# Fitting an antibody to a mixed polar and hydrophobic site on a phosphatase

This site asks a binder to handle charge and grease side by side. Arginines and acidic residues lie among aromatic rings, leucines and prolines, mostly on loops, so covering the hydrophobic surface risks burying polar groups without partners. The target is a serine/threonine protein phosphatase from Actinomycetota, possibly just one domain of it, and the binder is an antibody Fv. Every structure and change in binding described here is a prediction, not a measurement.

Target sequence: MNPDWTPHRRDDGELLGWIRPEGSGWVAVDLLGHDMTEPVEWLDAEEALEARGLGWLAEKWMLEREGAAPLAVRLVEVTPERIVVKSEDFGAIDAPLRTYELGWPAPAALRLRAPEDTPLTF

Starting design: VH: EVQLVQSGAEVKKPGASVKVSCKASGYTFTDYLMHWVRQAPGQGLEWIGYIYPYNGETTYRRKFQGRVTMTADTSTSTVYMELSSLRSEDTAVYYCARELDSSFALDYWGQGTLVTVSS VL: DVQVTQSPSSLSASVGDRVTITCRSSQSEKIKYDPKGISWYLHKPGKAPQLLIYEASKRASGVPDRFSGSGSGTDFTLTISSLQPEDFATYYCQQEYLDVLTFGQGTKVEIK

The two are predicted to dock like this:
């Protein structure tokens, strides 16, 4: 983790992301390692992280891949060391056989499901 | 003694559909993904997609998306692959193949099913 | 699509020769994803393919120890230490990337 990045935590102690310097301003960085804002004032960066919260991590995600339709996934682990996702269909009782270890920051191919996404066919 | 036994050869006209079956025995059918791979005359191996019999999940190679449908019948331990809107270039031997654990390696293969598409 | 390229496309060899086949895989720049490795298959006309190597270097059950695999990342090698008469066949490597399988174009090993 870059030492210039300041962790920002909610009142309950949960990490929301980081605030990093850029030029004369500050950039909010989410838990997936992506910039949320242009360079803004410190309080605006804090407010961006607070407004987003943590619920967005539990949303439905798509993982773009070459050669096939996007894979529907859920986040299992989000840390600066790695991001782990699993397919919706691999939550079987025995054990998840289909988890995917992605780097950090999250690749652009990992994106929130949008209304225009094609429904998955089983 | 894992065995994958496929249905017999098919002759089809362009525009028709074909449904190939693959009956599995000798292992727990729902624990393993089943893949389909084809080989056209004089060509290499071409992966089509897979089905996970446990929950019916499929992944298809993009060129087959919209033309292929894979299904599984857990009561008979049988997977099916249906390919529609057949063209002459779909003439090939079609194989079902089981994935070894979660390795994405195909350890047991069916005997192959020749599908011939001609007018 | 992810591309998998084998080299050479064909070769001629004698029984007892050491044979080396290479496989180069591509990866999408969108995703840093380290797949479990390449699989290798032997294929003879009229028969189903036979798995030789999985996860780059693990021999499948019943495969003789003259077959070995190595490599990591994008470059992989299948080695046959002493070619036997039953080894004249076409060999395929196969990559997995986010559940999508891609076969190389094949390497035909012919008797000299």
């Amino acid at each position: 983790m870059n030492p210039d990045w300041t962790p920002h935590r909610r009142d309950d102690g949960e990490l929301l992301g980081w605030i990093r310097p850029e030029g004369s301003g500050w950039v909010a960085v989410d838990l997936l390692g992506h910039d949320m804002t242009e360079p803004v004032e410190w309080l605006d960066a804090e407010e961006a992280l607070e407004a987003r919260g943590l619920g967005w991590l539990a949303e439905k995600w798509m993982l773009e891949r070459e050669g096939a339709a996007p894979l529907a996934v859920r986040l299992v682990e989000v840390t600066p060391e790695r991001i782990v996702v699993k397919s919706e269909d691999f939550g079987a009782i025995d054990a998840p056989l289909r988890t995917y270890e992605l780097g950090w920051p999250a690749p652009a191919a990992l994106r929130l499901r949008a209304p225009e996404d094609t429904p998955l066919t089983f | 003694e894992v065995q994958l036994v496929q249905s017999g050869a098919e002759v089809k006209k362009p525009g028709a559909s074909v449904k190939v079956s693959c009956k599995a025995s000798g292992y727990t059918f729902t624990d393993y993904l089943m893949h389909w791979v084809r080989q056209a005359p004089g060509q290499g191996l071409e992966w089509i997609g897979y089905i996970y019999p446990y929950n019916g999940e499929t992944t298809y190679r993009r060129k087959f998306q919209g033309r292929v449908t894979m299904t599984a019948d857990t009561s008979t331990s049988t997977v099916y692959m249906e390919l529609s809107s057949l063209r002459s270039e779909d003439t090939a031997v079609y194989y079902c193949a089981r994935e070894l654990d979660s390795s994405f390696a195909l350890d047991y293969w069916g005997q192959g099913t020749l599908v011939t598409v001609s007018s | 699509d992810v591309q998998v390229t084998q080299s050479p496309s064909s070769l001629s060899a004698s029984v007892g020769d050491r044979v080396t086949i290479t496989c180069r895989s591509s990866q999408s720049e969108k995703i840093k994803y380290d797949p479990k490795g390449i699989s290798w298959y032997l294929h003879k006309p009229g028969k189903a393919p036979q798995l030789l190597i999985y996860e780059a270097s693990k021999r499948a059950s019943g495969v003789p120890d003259r077959f070995s695999g190595s490599g990591s990342g994008t470059d992989f090698t299948l080695t046959i230490s002493s070619l036997q008469p039953e080894d004249f066949a076409t060999y395929y490597c196969q990559q997995e990337y986010l559940d999508v399988l891609t076969f190389g174009q094949g390497t035909k090993v012919e008797i000299k």

Binder residues carry H: or L: for the heavy or light chain, and target residues have no prefix. Numbering is sequential along each chain.

## Round 1: H:G56D+L:L98E

H:G56D+L:L98E makes a far poorer predicted binder than the starting design, which remains the current lead. In CDR-L3, L:L98 lies against L63, R65 and Y100, with its backbone hydrogen-bonded to R65, whereas H:G56 in CDR-H2 only grazes F122. The variant cannot be placed reliably. Putting a carboxylate where leucine was packed is the likelier cost, but the two mutations are not separated.

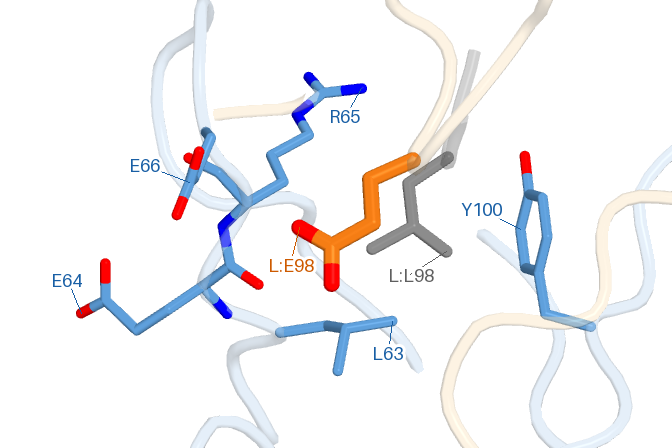
L:L98E laid onto the earlier design's pose, with the old side chain gray, the new one orange, and target residues L63, E64, R65, E66 and Y100 blue. Here and below, any dashes link polar atoms that lie close in one sampled model; only those that persist from model to model count as bonds in the text.

## Round 2: L:K30L

L:K30L is computed to be unfavorable and is dropped. This CDR-L1 lysine only brushes P107, and the leucine variant has no dependable pose, so the contacts do not explain the loss.

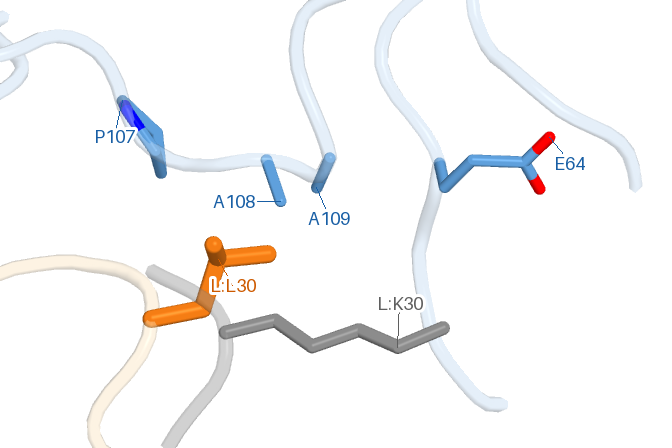
L:K30L laid onto the earlier design's pose, near E64, P107, A108 and A109.

## Round 3: L:D99Y

With L:D99Y the antibody is a poorer predicted binder, and the lead stands. The CDR-L3 aspartate rests against R98 and Y100, forming a salt bridge to the first and a hydrogen bond to the second. Tyrosine removes the charge and adds a large ring. Either could matter, and no trustworthy pose is available to distinguish them.

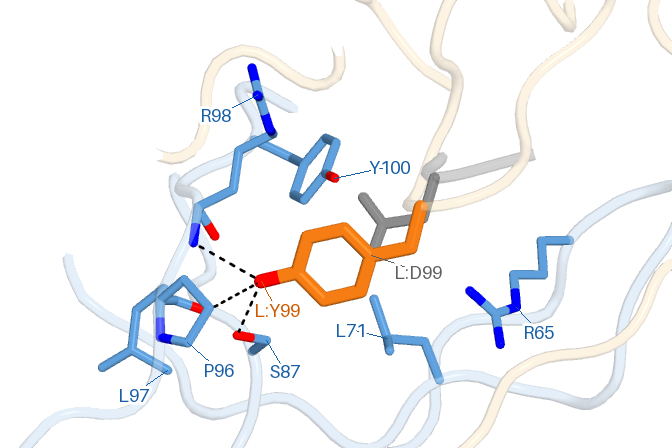
L:D99Y with nearby target residues, including R65, L71, R98 and Y100.

## Round 4: H:G56A

H:G56A leaves predicted binding about the same and is not kept. The glycine's glancing contact with F122 goes, and alanine finds no steady partner. Elsewhere H:Y54 gains packing against A95 while H:R62 loses it against A68. A methyl group seems tolerated here without being useful.

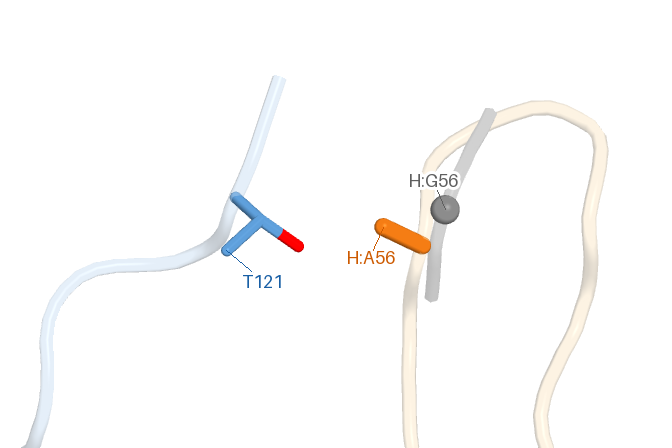
H:G56A beside target T121.

## Round 5: L:S28H+L:D99L

The pair L:S28H+L:D99L is computed to be unfavorable and is discarded. In the lead, L:S28 of CDR-L1 sits against E66, and L:D99 makes its polar contacts with R98 and Y100, which a leucine side chain cannot reproduce. The variant's placement is uncertain. The result echoes round 3 in suggesting that bulk suits L:99 poorly, although the histidine may share the blame.

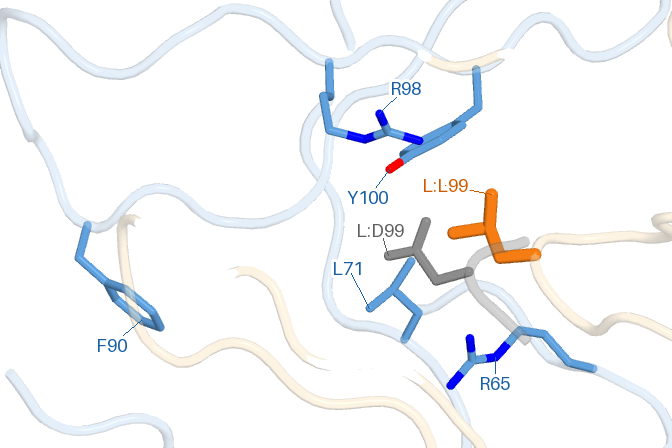
L:D99L among R65, L71, F90, R98 and Y100.

## Round 6: H:L33D

H:L33D gives a poorer predicted binder, so the starting design still leads. This CDR-H1 leucine leans on R98. An aspartate might seem a natural partner for arginine, but no convincing pose emerges. Plausibly the shorter, charged side chain gives up nonpolar packing without reaching a geometry that repays the cost of shedding its water.

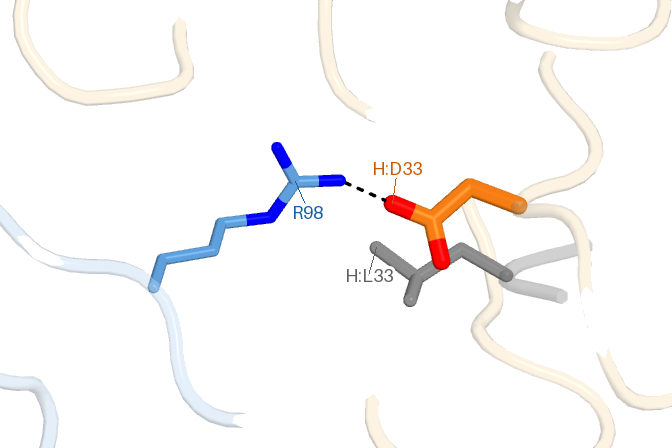
H:L33D next to target R98.

## Round 7: H:D31Y+L:D99G

H:D31Y+L:D99G yields a better predicted binder and becomes the current lead. In CDR-H1, H:D31 had no steady contact, while the tyrosine lies against D94. L:G99 gives up the salt bridge and hydrogen bond and only skims R65, R98 and Y100. Other residues step in: H:Y50 meets R98, H:F104 meets Y100, and L:D34 forms a backbone-to-backbone hydrogen bond with E101.

The L:D99 salt bridge is therefore dispensable, at least in this combination. Glycine may let neighboring loops settle where tyrosine and leucine would crowd them, but neither mutation can take the credit alone.

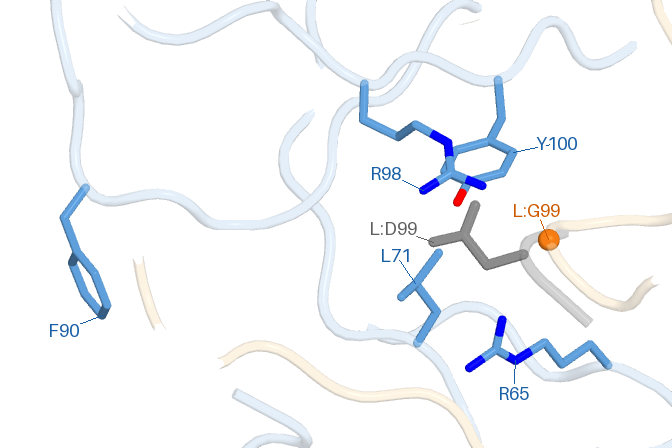
L:D99G with R65, L71, F90, R98 and Y100.

## Round 8: L:I31V+L:Y33L

L:I31V+L:Y33L, both in CDR-L1, is computed to be unfavorable against the new lead and is not adopted. L:I31 covered P107 and A109, whereas valine contacts L102. L:Y33 lay against Y100, whereas leucine has no lasting contact.

The pose shifts, bringing H:L33, H:Y52 and H:S102 onto P96. It also costs the H:E99 salt bridge and H:Y50 packing with R98, and the contact between H:F104 and Y100. The larger CDR-L1 side chains may help position the whole Fv.

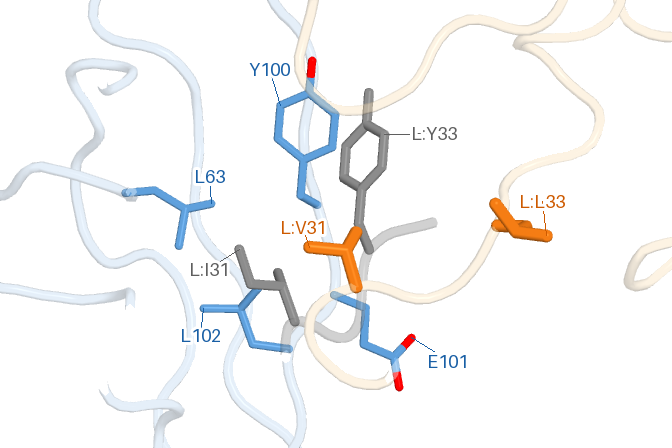
L:I31V+L:Y33L near L63, Y100, E101 and L102, with the earlier binder laid onto the variant's pose.

## Round 9: L:D34G

The L:D34G variant is a poorer predicted binder, so the aspartate stays. This CDR-L1 residue sits close to the like charge of E101, yet their backbones share a hydrogen bond. Glycine removes the repulsion but loses that bond, and packing also lapses between L:I31 and A109 and between L:Y33 and Y100. Since glycine can make the same backbone bond in principle, a loosened loop is a reasonable explanation.

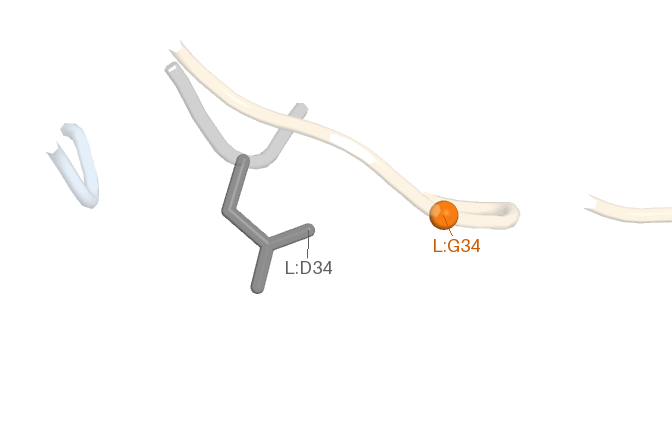
L:D34G with the earlier binder laid onto the variant's pose and no target residue close enough to draw.

## Round 10: L:L98R

L:L98R is computed to be strongly unfavorable and is rejected. In the current lead, leucine rests on R65 and hydrogen-bonds to it through the backbone. Arginine would bring positive charge beside that target arginine, and the variant finds no reliable pose. Taken with the glutamate in round 1, this suggests a preference for a nonpolar side chain, though only this round isolates the position.

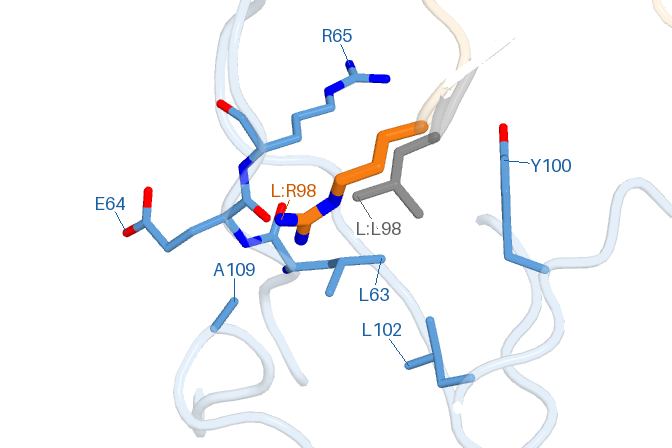
L:L98R laid onto the earlier design's pose, near L63, E64, R65, Y100, L102 and A109.

## Round 11: H:T59I

H:T59I produces a far poorer predicted binder, leaving the lead unchanged. This CDR-H2 threonine hydrogen-bonds to R65. Isoleucine keeps the branched shape but is larger and lacks the hydroxyl. With no dependable pose to inspect, the simplest inference is that R65 needs a small polar partner here.

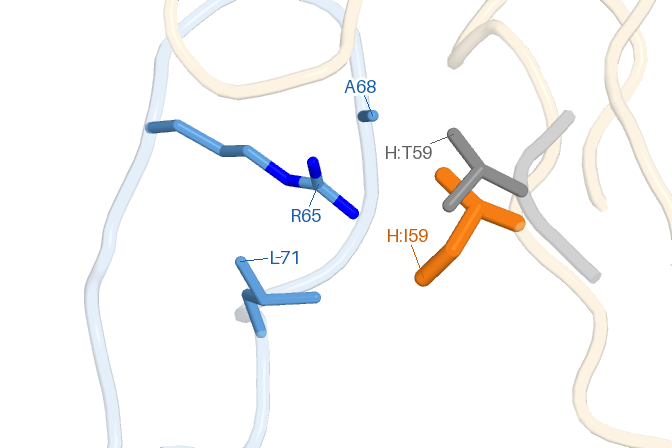
H:T59I beside R65, A68 and L71.

## Round 12: H:E57G

H:E57G is computed to be favorable and is carried into the current lead. The CDR-H2 glutamate lay against F122, while glycine only brushes L120, T121 and F122. The gains appear nearby. H:L33 now contacts P96 and F122, and H:Y50 trades its packing on R98 for a hydrogen bond to the F122 backbone. Removing a long acidic side chain probably lets the end of the target chain nestle further into the heavy-chain loops.

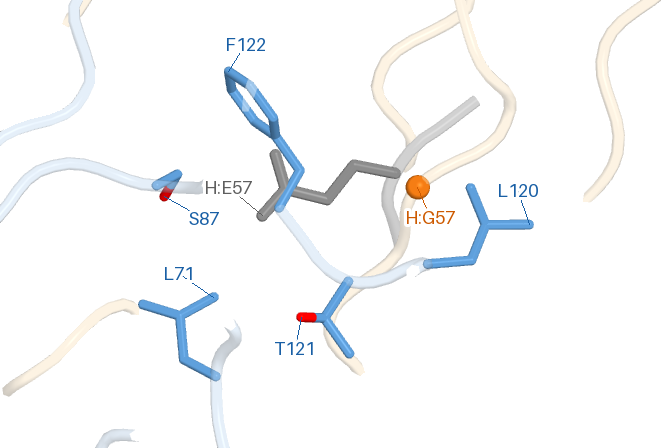
H:E57G with L71, S87, L120, T121 and F122.

## Round 13: L:Y33I

L:Y33I makes a poorer predicted binder and is set aside. Tyrosine's contact with Y100 disappears, and isoleucine makes no steady replacement. L:L98 picks up Y100, but H:F104 loses it and L:I31 leaves A109. As with leucine in round 8, hydrophobicity alone seems insufficient, and the reach and flat face of a ring probably matter.

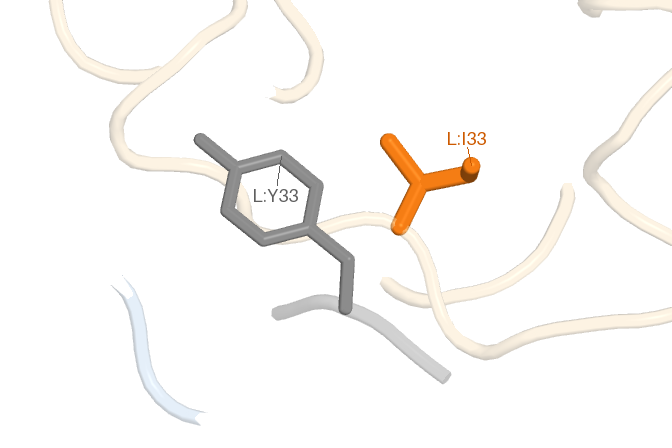
L:Y33I with the earlier binder laid onto the variant's pose and no target residue within drawing distance.

## Round 14: H:Y31K

Predicted binding is essentially unchanged by H:Y31K, and the lead keeps its tyrosine. The ring's packing against D94 gives way to a faint contact between lysine and P96. That packing thus appears to contribute little in this background. It hints that L:D99G mattered in round 7, although removing the aspartate at H:31, near acidic D94, could also have helped.

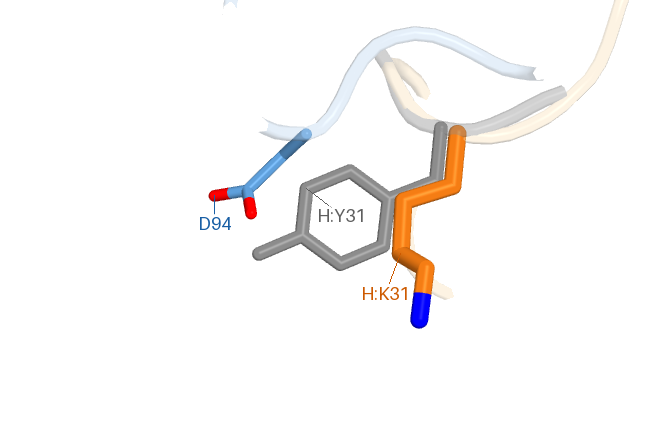
H:Y31K near target D94.

## Round 15: H:N55I

With H:N55I the design is a better predicted binder, and it becomes the current lead. This CDR-H2 asparagine hydrogen-bonded to the D89 backbone at the start, but by now only grazes E88, F90 and L120. Isoleucine packs against D89, F90 and F122, and H:Y52 gains hydrogen bonds to the backbones of D94 and A95. A branched hydrocarbon likely suits these phenylalanines better than an underused amide does.

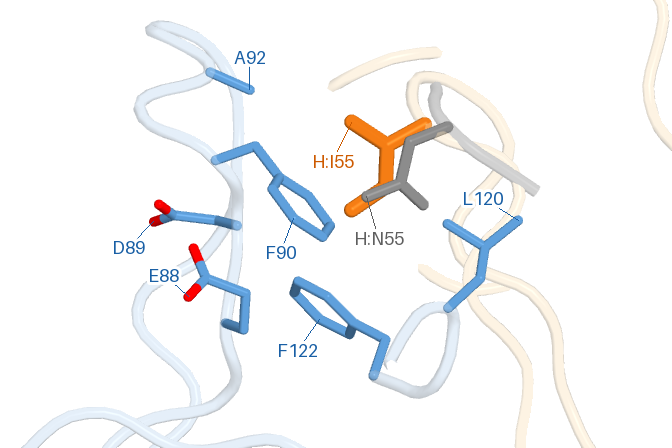
H:N55I among E88, D89, F90, A92, L120 and F122.

## Round 16: H:T30F+L:Y33F

H:T30F+L:Y33F is computed to be unfavorable and is not kept. In CDR-H1, H:T30 hydrogen-bonded to D94, and phenylalanine there makes no steady contact. L:F33 still lies against Y100, consistent with a need for a ring. However, H:Y52 loses its bonds to the D94 and A95 backbones, and L:K32 loses its backbone bond with G103. The losses around D94 point toward H:T30F, but a cost from removing the L:Y33 hydroxyl cannot be excluded.

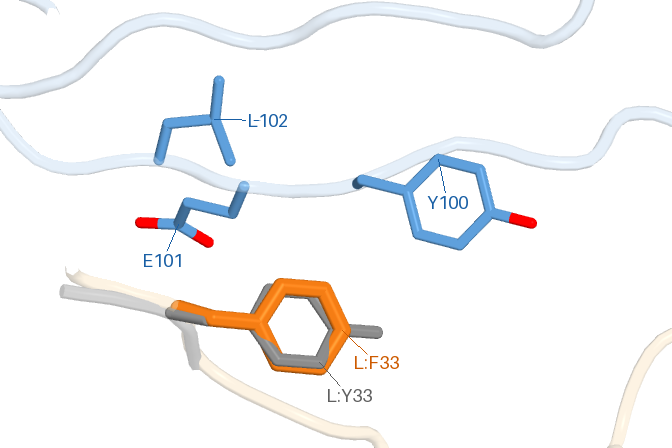
L:Y33F beside Y100, E101 and L102.

## The final design and what this target favors

The best design is the lead from round 15, carrying H:D31Y+H:N55I+H:E57G+L:D99G. It is a far better predicted binder than the start, and its interface is modelled with confidence.

Final design: VH: EVQLVQSGAEVKKPGASVKVSCKASGYTFTYYLMHWVRQAPGQGLEWIGYIYPYIGGTTYRRKFQGRVTMTADTSTSTVYMELSSLRSEDTAVYYCARELDSSFALDYWGQGTLVTVSS VL: DVQVTQSPSSLSASVGDRVTITCRSSQSEKIKYDPKGISWYLHKPGKAPQLLIYEASKRASGVPDRFSGSGSGTDFTLTISSLQPEDFATYYCQQEYLGVLTFGQGTKVEIK

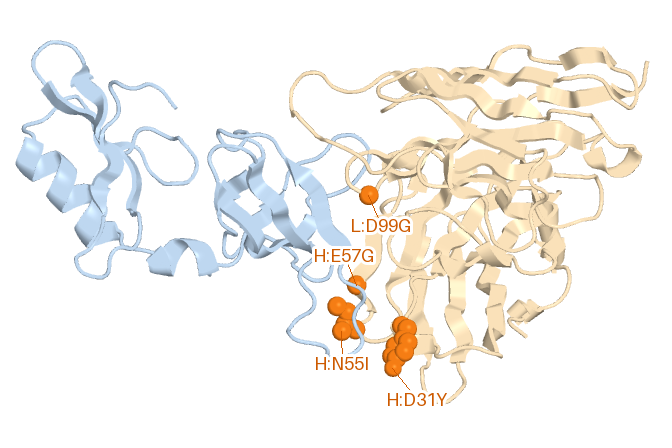
The final complex, with the target pale blue, the binder pale orange, and side chains that differ from the start as orange spheres.

The predictions favor hydrophobic cover for F90, P96 and F122, supplied by H:I55, H:L33 and the rings of H:Y50 and H:Y52. Glycine at H:57 appears to make room, and next to it H:T58 pairs its backbone with those of L120 and F122. Near D94, the model retains hydrogen bonds from H:T30 and H:Y52, while H:31 accepts tyrosine or lysine about equally.

Around R65, the favored arrangement is a small hydroxyl side chain at H:59 and a nonpolar leucine at L:98, with H:R62 holding the target loop's backbone. R98 takes its salt bridge from H:E99, and Y100 is flanked by H:F104 and an aromatic ring at L:33. H:R62, H:E99 and H:F104 are never mutated, so their roles rest on modelled contacts alone, as do those of H:Y50, H:Y52 and H:T58. CDR-L1 completes the surface, with L:I31 against P107 and A109 and backbone bonds to E101 and G103.

The predictions argue most strongly against charge at L:98 and against replacing H:T59 with isoleucine. They also disfavor aspartate at H:33, aliphatic residues at L:33, glycine at L:34, leucine at L:30 and, apparently, bulk at L:99. For all its charges, this site gives its computed gains to designs that shed selected acidic side chains, add nonpolar packing and leave room for backbone hydrogen bonds.